Scientist: The nanobody covers a largely helical surface of a DUF6455 family protein from Aliiroseovarius, where aromatic and aliphatic side chains lie among charged ones.

The target sequence is: MPLKSGYDHHANLVDRMADTLGLDLRREMERARLTFQQLDGAVVRCMDCPDPEGCELWMEQRNDGATHAPGICRNKALLENLREYG

The starting nanobody is: QVQLQESGGGLVQPGGSLRLSCAASGLSSSFNFGSWYRQAPGKERELVATTYVPFGLTQYADSVKGRFTISRDNAKNTVSLQMNSLKPEDTAVYYCNLRRYYDGKYQDYWGQGTQVTVSS

The predicted pose of the binder on its target:
């Protein structure tokens, strides 16, 4: 049975944050608006998040979505820019 | 230590198919990227296909889109390249690259290469 890493956990958080903001990261890649390097960088930045549990709670409270990421999110600029210029 | 085992190369006629496989042993966690590169004689090594494992995303060189499919076996730390509709210009040594982010740094593992020859 493979062991999961902190990388995998934070990849899930990045994907869930994007979903909360109404983004489909897979579609953004297909449209060439997001690269593998940007996604990998986003996951690594998320691994430096000071409050990942708070991020999860914030997302759980936003069942109909959000237009802005929380201020603490290390990926706020990336995700909001994808949303705004898409 | 981490070891890669490549297989699947060979000689095939134009229009034929081959399946390359690359398996890692000794990794305590899965790789984040699995890629296939190729190098033809006298040419630079080029990226053929990449899978980014955590999101299940793939990208391909334009020259192989629609003919090649990269895939991952979730249980085995294995990346494969299905090559269909092979052409003489696909002749090259194919190299597997596995990359992971672990303990704050990137680690890259390379196979020794497998020859693919497409000829009449």
């Amino acid at each position: 049975m493979p062991l999961k890493s902190g990388y995998d956990h934070h990849a899930n958080l990045v994907d869930r944050m994007a979903d909360t903001l109404g983004l489909d990261l897979r579609r953004e890649m297909e449209r060439a608006r997001l690269t593998f390097q940007q996604l990998d960088g986003a996951v690594v930045r998320c691994m430096d998040c000071p409050d990942p549990e708070g991020c999860e709670l914030w997302m759980e409270q936003r069942n109909d979505g959000a237009t802005h990421a929380p201020g603490i999110c290390r990926n706020k600029a990336l995700l909001e820019n994808l949303r705004e210029y898409g | 230590q981490v070891q890669l085992q490549e297989s699947g190369g060979g000689l095939v006629q134009p229009g034929g198919s081959l399946r390359l496989s690359c398996a890692a042993s000794g990794l305590s966690s899965s790789f984040n990227f699995g890629s296939w590169y190729r190098q033809a004689p006298g040419k630079e090594r080029e990226l053929v296909a990449t899978t980014y494992v955590p999101f299940g995303l793939t990208q391909y060189a334009d020259s192989v889109k629609g003919r090649f499919t990269i895939s991952r076996d979730n249980a085995k730390n294995t990346v494969s390249l299905q090559m269909n509709s092979l052409k003489p210009e696909d002749t090259a040594v194919y190299y597997c690259n596995l990359r992971r982010y672990y303990d704050g740094k990137y680690q890259d593992y390379w196979g020794q290469g497998t020859q693919v020859t497409v000829s009449s």

With each chain numbered sequentially, how do they meet?

Colleague: All structures and binding effects here come from computation, with no experimental measurement. The binder's CDR2 lies across the target's Tyr7, Phe36 and Leu39, reaching Leu25 and Arg26. CDR1 and CDR3 also touch Tyr7 and the target's acidic Asp40.

Scientist: Taking the starting design as the parent sequence, what does Phe55→Trp + Gln59→Tyr in CDR2 do?

Colleague: It is predicted to bind about as well. Trp55 still rests on the target's Asp15, Leu25 and Leu39, but gives up Ala11, Val43 and a backbone hydrogen bond to Arg26. Tyr59 takes over the glutamine's contact with the target's Phe36, which the binder's Thr50 leaves. The larger rings bring no net gain, so the parent sequence stays.

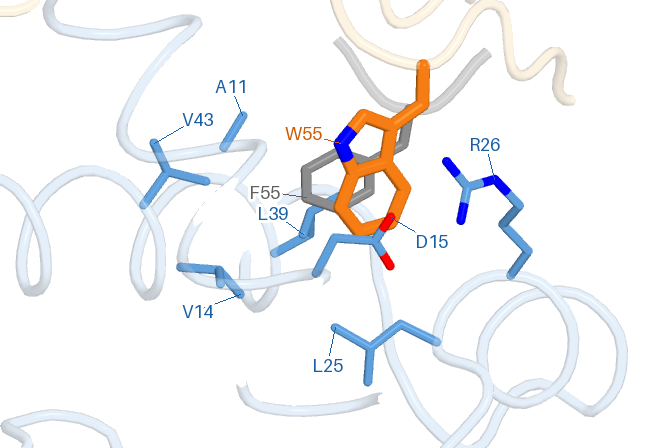
Phe55→Trp near the target's Ala11, Leu25 and Leu39, with the old side chain gray, the new one orange and target residues blue. Each close-up shows one of several predicted models, with close polar atoms joined by dashes; a bond that most other predictions lack is treated as absent in the text.

Scientist: What about Thr50→Tyr + Phe55→Tyr, also in CDR2?

Colleague: That variant is predicted to bind worse. Tyr50 touches the target's Phe36, as threonine does. Tyr55 adds hydrogen bonds to the backbone of the target's Ala11 and Asp15 but loses Val43. Burying a hydroxyl may cost more than those bonds repay, although Tyr50 could also be responsible.

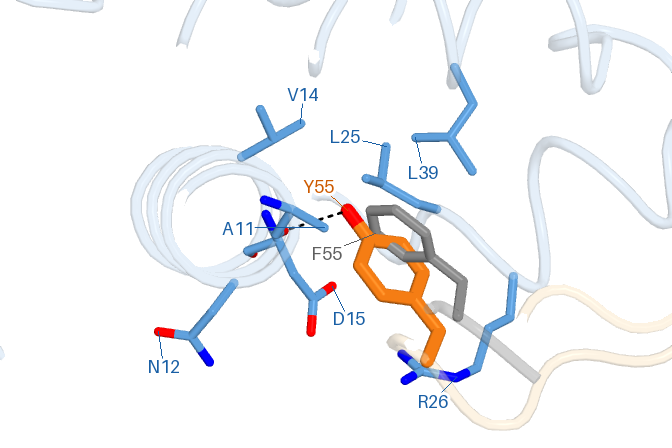
Phe55→Tyr with the target's Ala11, Asp15, Leu25 and Leu39.

Scientist: And Gln59→Ile alone?

Colleague: Predicted binding is essentially unchanged. Isoleucine lies against the target's Phe36 just as glutamine does, suggesting that this contact accepts polar and nonpolar side chains alike.

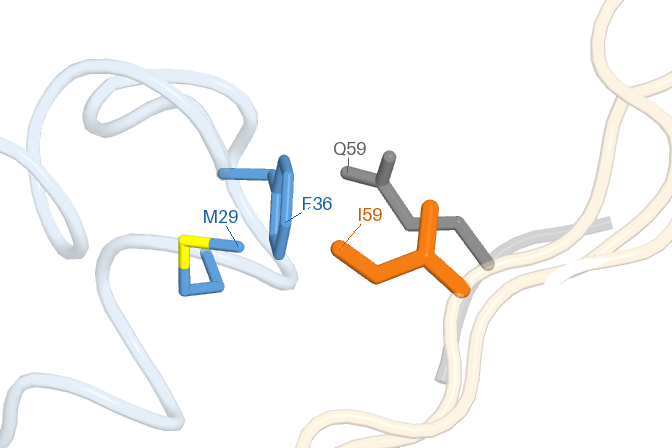
Gln59→Ile beside the target's Met29 and Phe36.

Scientist: How does Tyr52→Arg + Thr58→Trp in CDR2 fare?

Colleague: It is predicted to bind far worse, with no reliable placement on the target. In the parent sequence, Tyr52 hydrogen-bonds to the target's Tyr7 and nestles among Tyr7, Phe36, Leu39 and Asp40, while Thr58 only grazes Phe36. A flexible, charged arginine probably replaces that ring poorly, but the bulky tryptophan may contribute.

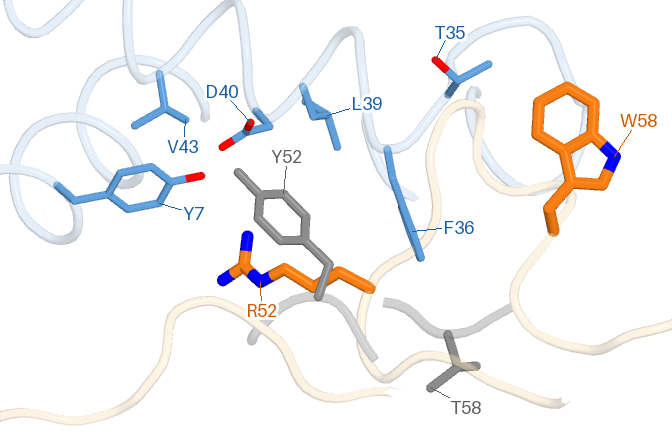
Tyr52→Arg + Thr58→Trp laid onto the parent sequence's pose, near the target's Tyr7, Phe36 and Leu39.

Scientist: Take Phe33→Arg in CDR1 with CDR2's Pro54→Tyr.

Colleague: Phe33→Arg + Pro54→Tyr is also predicted to bind much worse, and its position is uncertain. The original Phe33 covers the target's Phe36 and Asp40, and Pro54 meets Tyr7. Losing the aromatic contact or the proline's hold on the loop's shape could explain it.

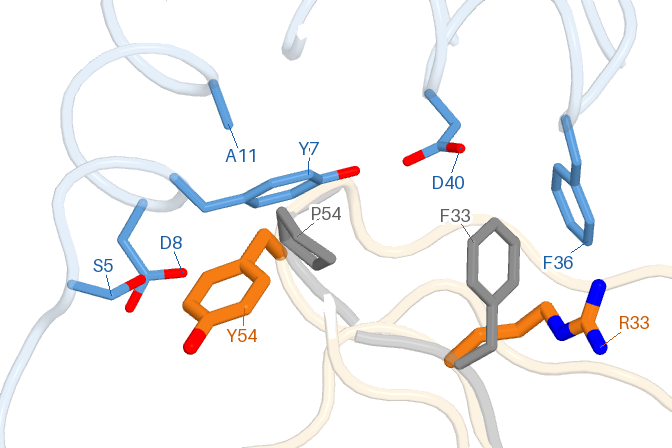
Phe33→Arg + Pro54→Tyr overlaid on the parent sequence's pose, with the target's Tyr7, Phe36 and Asp40.

Scientist: What happens with Asn32→Trp + Phe55→Arg?

Colleague: This one too is predicted to bind far worse, without a dependable docked arrangement. Asn32, in CDR1, normally leans on the target's Tyr7, where tryptophan may be too large. Arginine brings a charge to the mostly nonpolar patch that Phe55 covers, including the target's Leu25, Leu39 and Val43. Either could be at fault.

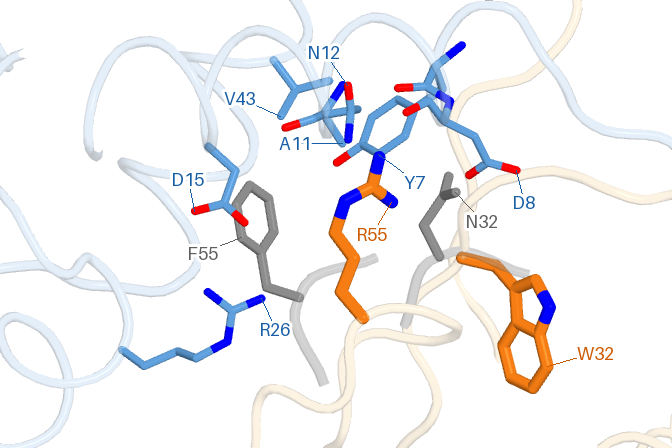
Asn32→Trp + Phe55→Arg superimposed on the parent sequence's pose, near the target's Tyr7, Asp15 and Val43.

Scientist: And Gly56→Asp + Tyr106→Arg, in CDR2 and CDR3?

Colleague: The pair is predicted to bind better and becomes the parent sequence. Neither new residue contacts the target consistently, and Tyr106's hydrogen bond and packing with the target's Asp40 disappear. Instead, the binder's Arg99 forms a salt bridge with Asp40, and its Tyr101 hydrogen-bonds there while leaving the target's Met47. The binder's Asn32 gains a hydrogen bond to the target's Asp8. The benefit seems indirect, and neither substitution can take sole credit.

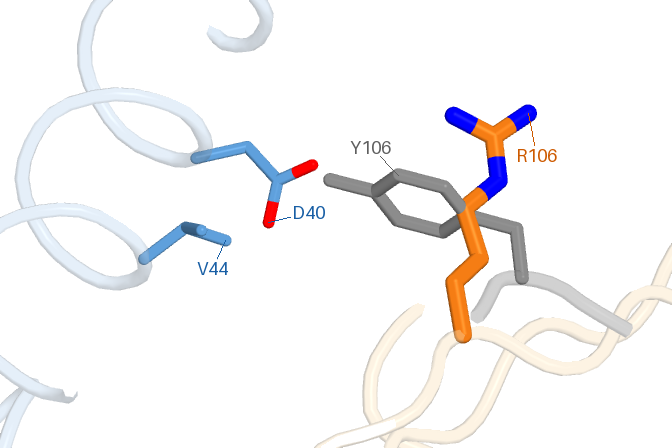
Tyr106→Arg near the target's Asp40 and Val44.

Scientist: What does Arg99→Asn in CDR3 do on that background?

Colleague: It is predicted to bind better again, so it is carried forward. Asn99 makes no lasting contact, but the binder's Arg106 takes over the salt bridge to the target's Asp40. The binder's Tyr101 leaves Asp40 and returns to the target's Met47, while Asn32 loses its bond to the target's Asp8. Perhaps removing a competing arginine lets CDR3 settle more comfortably.

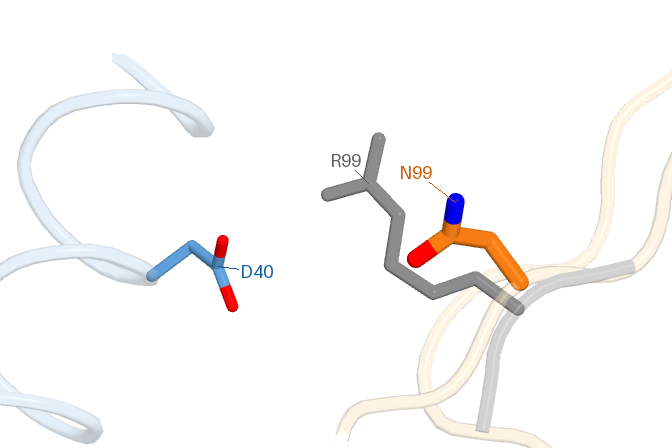
Arg99→Asn near the target's Asp40.

Scientist: How about Asn32→Val + Tyr52→Phe?

Colleague: This variant is predicted to bind better and replaces the parent sequence. Val32 keeps the contact with the target's Tyr7. Phe52 cannot hydrogen-bond to Tyr7, yet it still fits against Tyr7, Phe36 and Leu39 and now meets Asp40. The binder's Phe55 trades the target's Arg26 for Val43. Both substitutions remove polar groups, which plausibly suits these hydrophobic neighbors, though their effects are not separated.

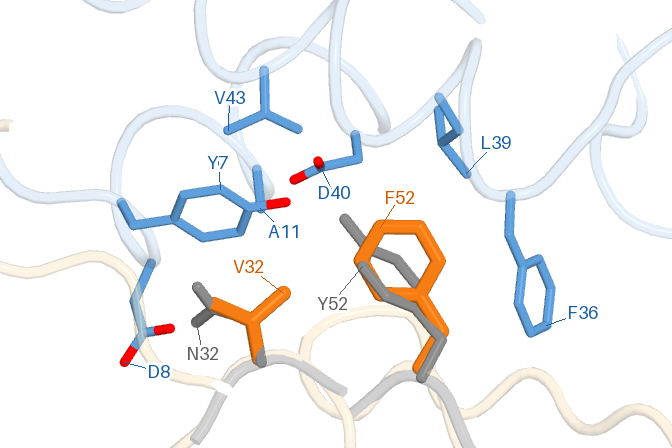
Asn32→Val + Tyr52→Phe among the target's Tyr7, Phe36, Leu39 and Asp40.

Scientist: What comes of Phe33→Lys + Phe55→Trp?

Colleague: It is predicted to bind far worse. Lys33 loses the ring's contacts with the target's Phe36 and Asp40, and forms no stable salt bridge. Trp55 keeps the phenylalanine's partners, adding the target's Val14 and hydrogen bonds to Asp15 and Arg26. Since tryptophan was tolerated in an earlier pair, lysine is the likelier cause.

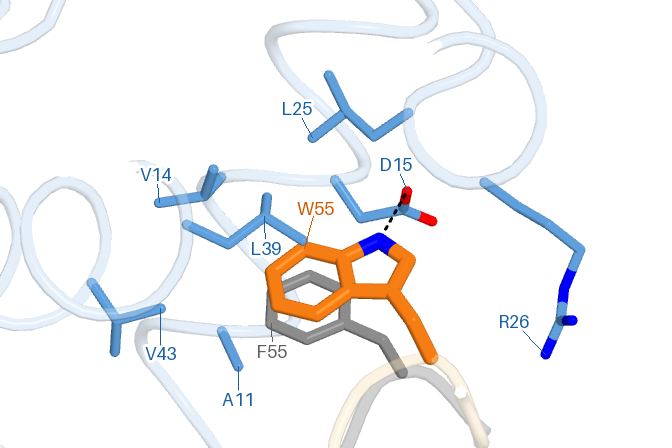
Phe55→Trp with the target's Val14, Asp15, Arg26 and Leu39.

Scientist: And Ser30→Asn in CDR1?

Colleague: The prediction shows no real difference in binding. Both small polar side chains merely brush the target's Asp8 at the rim of the interface, so the parent sequence stands.

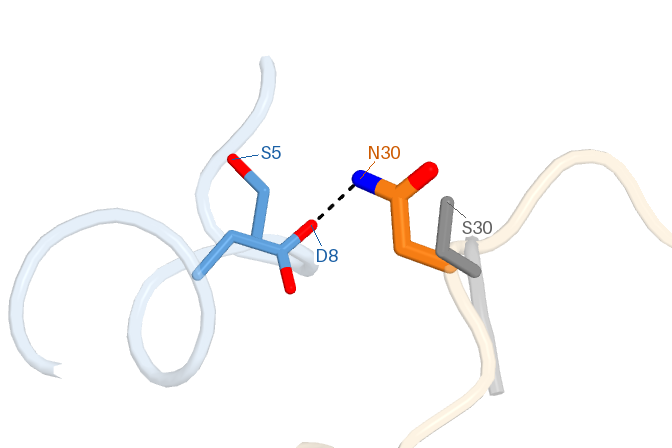
Ser30→Asn near the target's Ser5 and Asp8.

Scientist: What about Phe52→His + Leu57→Met in CDR2?

Colleague: That combination is predicted to bind much worse. His52 hydrogen-bonds to the target's Tyr7 but no longer packs against it or Asp40. Met57 retains leucine's contacts with the target's Arg26, Met29 and Phe36, while the binder's Phe55 shifts from Val43 back toward Arg26. The smaller, more polar ring probably fills the site poorly, though methionine is not cleared.

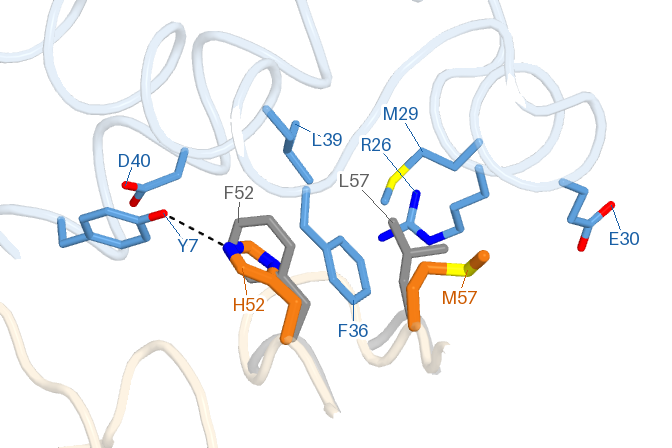
Phe52→His + Leu57→Met with the target's Tyr7, Met29, Phe36 and Leu39.

Scientist: Does Thr58→Val matter?

Colleague: It is predicted to bind much as the parent sequence does. The two side chains have similar shapes and both only skim the target's Phe36, so the hydroxyl appears dispensable.

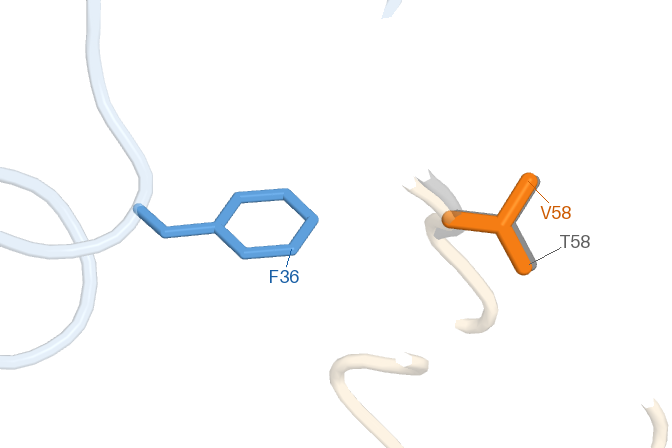
Thr58→Val beside the target's Phe36.

Scientist: How does Arg106→Tyr + Gln107→Tyr in CDR3 compare?

Colleague: Predicted binding stays level, and the parent sequence is kept. Tyr106 replaces the salt bridge to the target's Asp40 with a hydrogen bond and packing. Position 107 has no consistent contact either way. Asp40 seems able to accept either kind of partner here.

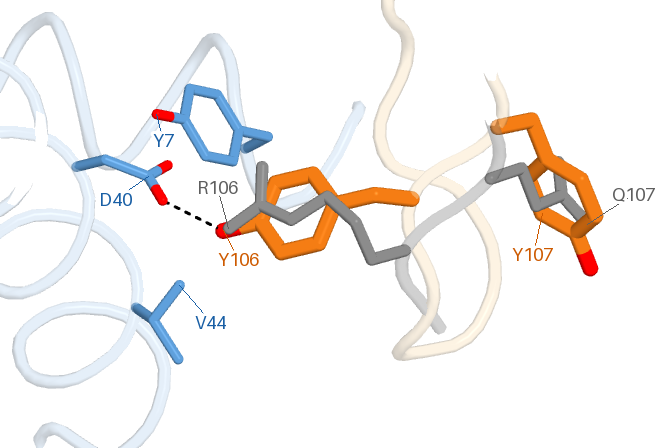
Arg106→Tyr + Gln107→Tyr near the target's Tyr7, Asp40 and Val44.

Scientist: And Phe33→Tyr + Tyr101→Phe?

Colleague: That variant is predicted to bind far worse. Tyr33 still touches the target's Phe36 and Asp40, and Phe101 keeps Tyr7 and Met47 but loses Val44. The binder's Phe52, Leu57 and Gln59 all leave Phe36, with Gln59 moving to the target's Met29 and the binder's framework Leu47 meeting Phe36 instead. Adding one hydroxyl and removing another apparently rearranges the interface, though which matters more is unclear.

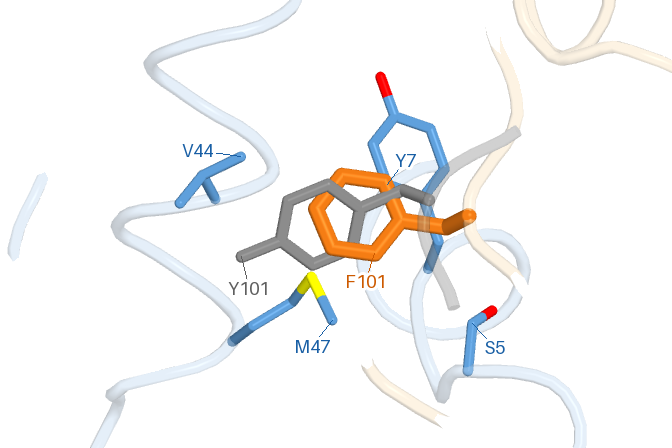
Tyr101→Phe with the target's Tyr7, Val44 and Met47.

Scientist: What does Tyr101→Lys + Tyr102→Trp in CDR3 give?

Colleague: It is predicted to bind much worse. Tyr101 spans the target's Tyr7, Val44 and Met47, whereas lysine scarcely reaches Tyr7. Trp102 only grazes the target's Asp40 and Met47, from a position that had no regular contact, and the binder's Phe52 loses Tyr7. A ring next door seems unable to replace the one at 101.

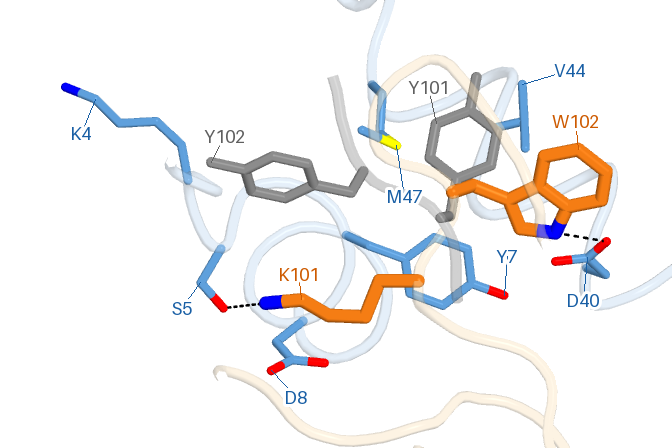
Tyr101→Lys + Tyr102→Trp near the target's Tyr7, Asp40, Val44 and Met47.

Scientist: And Ser30→Pro + Val32→Pro in CDR1?

Colleague: The pair is predicted to bind far worse. Pro32 keeps valine's contact with the target's Tyr7, and Pro30 lightly touches Leu3 as well as Asp8. However, the binder's Phe52 loses the target's Asp40, and its Phe55 loses Val43. Prolines restrict the backbone, so a reshaped CDR1 may be displacing CDR2.

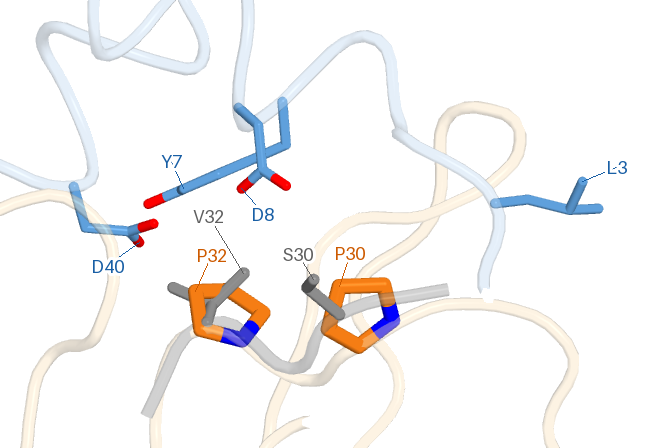
Ser30→Pro + Val32→Pro near the target's Leu3, Tyr7 and Asp8.

Scientist: Which design is best overall?

Colleague: The one carrying Asn32→Val + Tyr52→Phe + Gly56→Asp + Arg99→Asn + Tyr106→Arg. It is predicted to bind far better than the starting design, with a confidently modelled interface.

Its sequence is: QVQLQESGGGLVQPGGSLRLSCAASGLSSSFVFGSWYRQAPGKERELVATTFVPFDLTQYADSVKGRFTISRDNAKNTVSLQMNSLKPEDTAVYYCNLNRYYDGKRQDYWGQGTQVTVSS

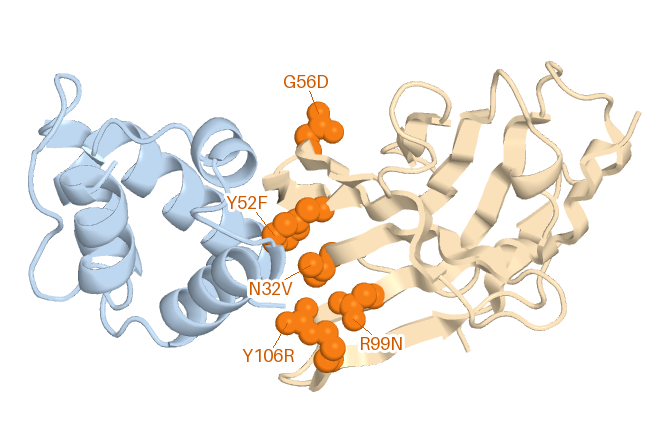
The whole final complex, with the target pale blue, the binder pale orange and side chains that differ from the start as orange spheres.

Scientist: So what does this target want from a binder?

Colleague: The predictions favor hydrophobic coverage of its helical face. Phenylalanines at binder positions 33 and 52 cover the target's Phe36 and Asp40, with Phe52 also reaching Tyr7 and Leu39. Phe55 fills the patch around the target's Ala11, Leu25 and Val43, and Tyr101 spans Tyr7, Val44 and Met47. The binder's Val32, Pro54 and Leu57 supply compact nonpolar contacts around these rings.

For the target's Asp40, they favor arginine or tyrosine at binder position 106, with asparagine preferred to a second arginine at 99. Binder positions 30, 58 and 59 tolerate modest changes.

They argue against positive charges at 33, 52, 55 or 101, histidine at 52 and paired prolines in CDR1, although all of that evidence comes from double substitutions. Extra hydrogen bonds are no dependable gain, so the predictions favor preserving the aromatic packing first.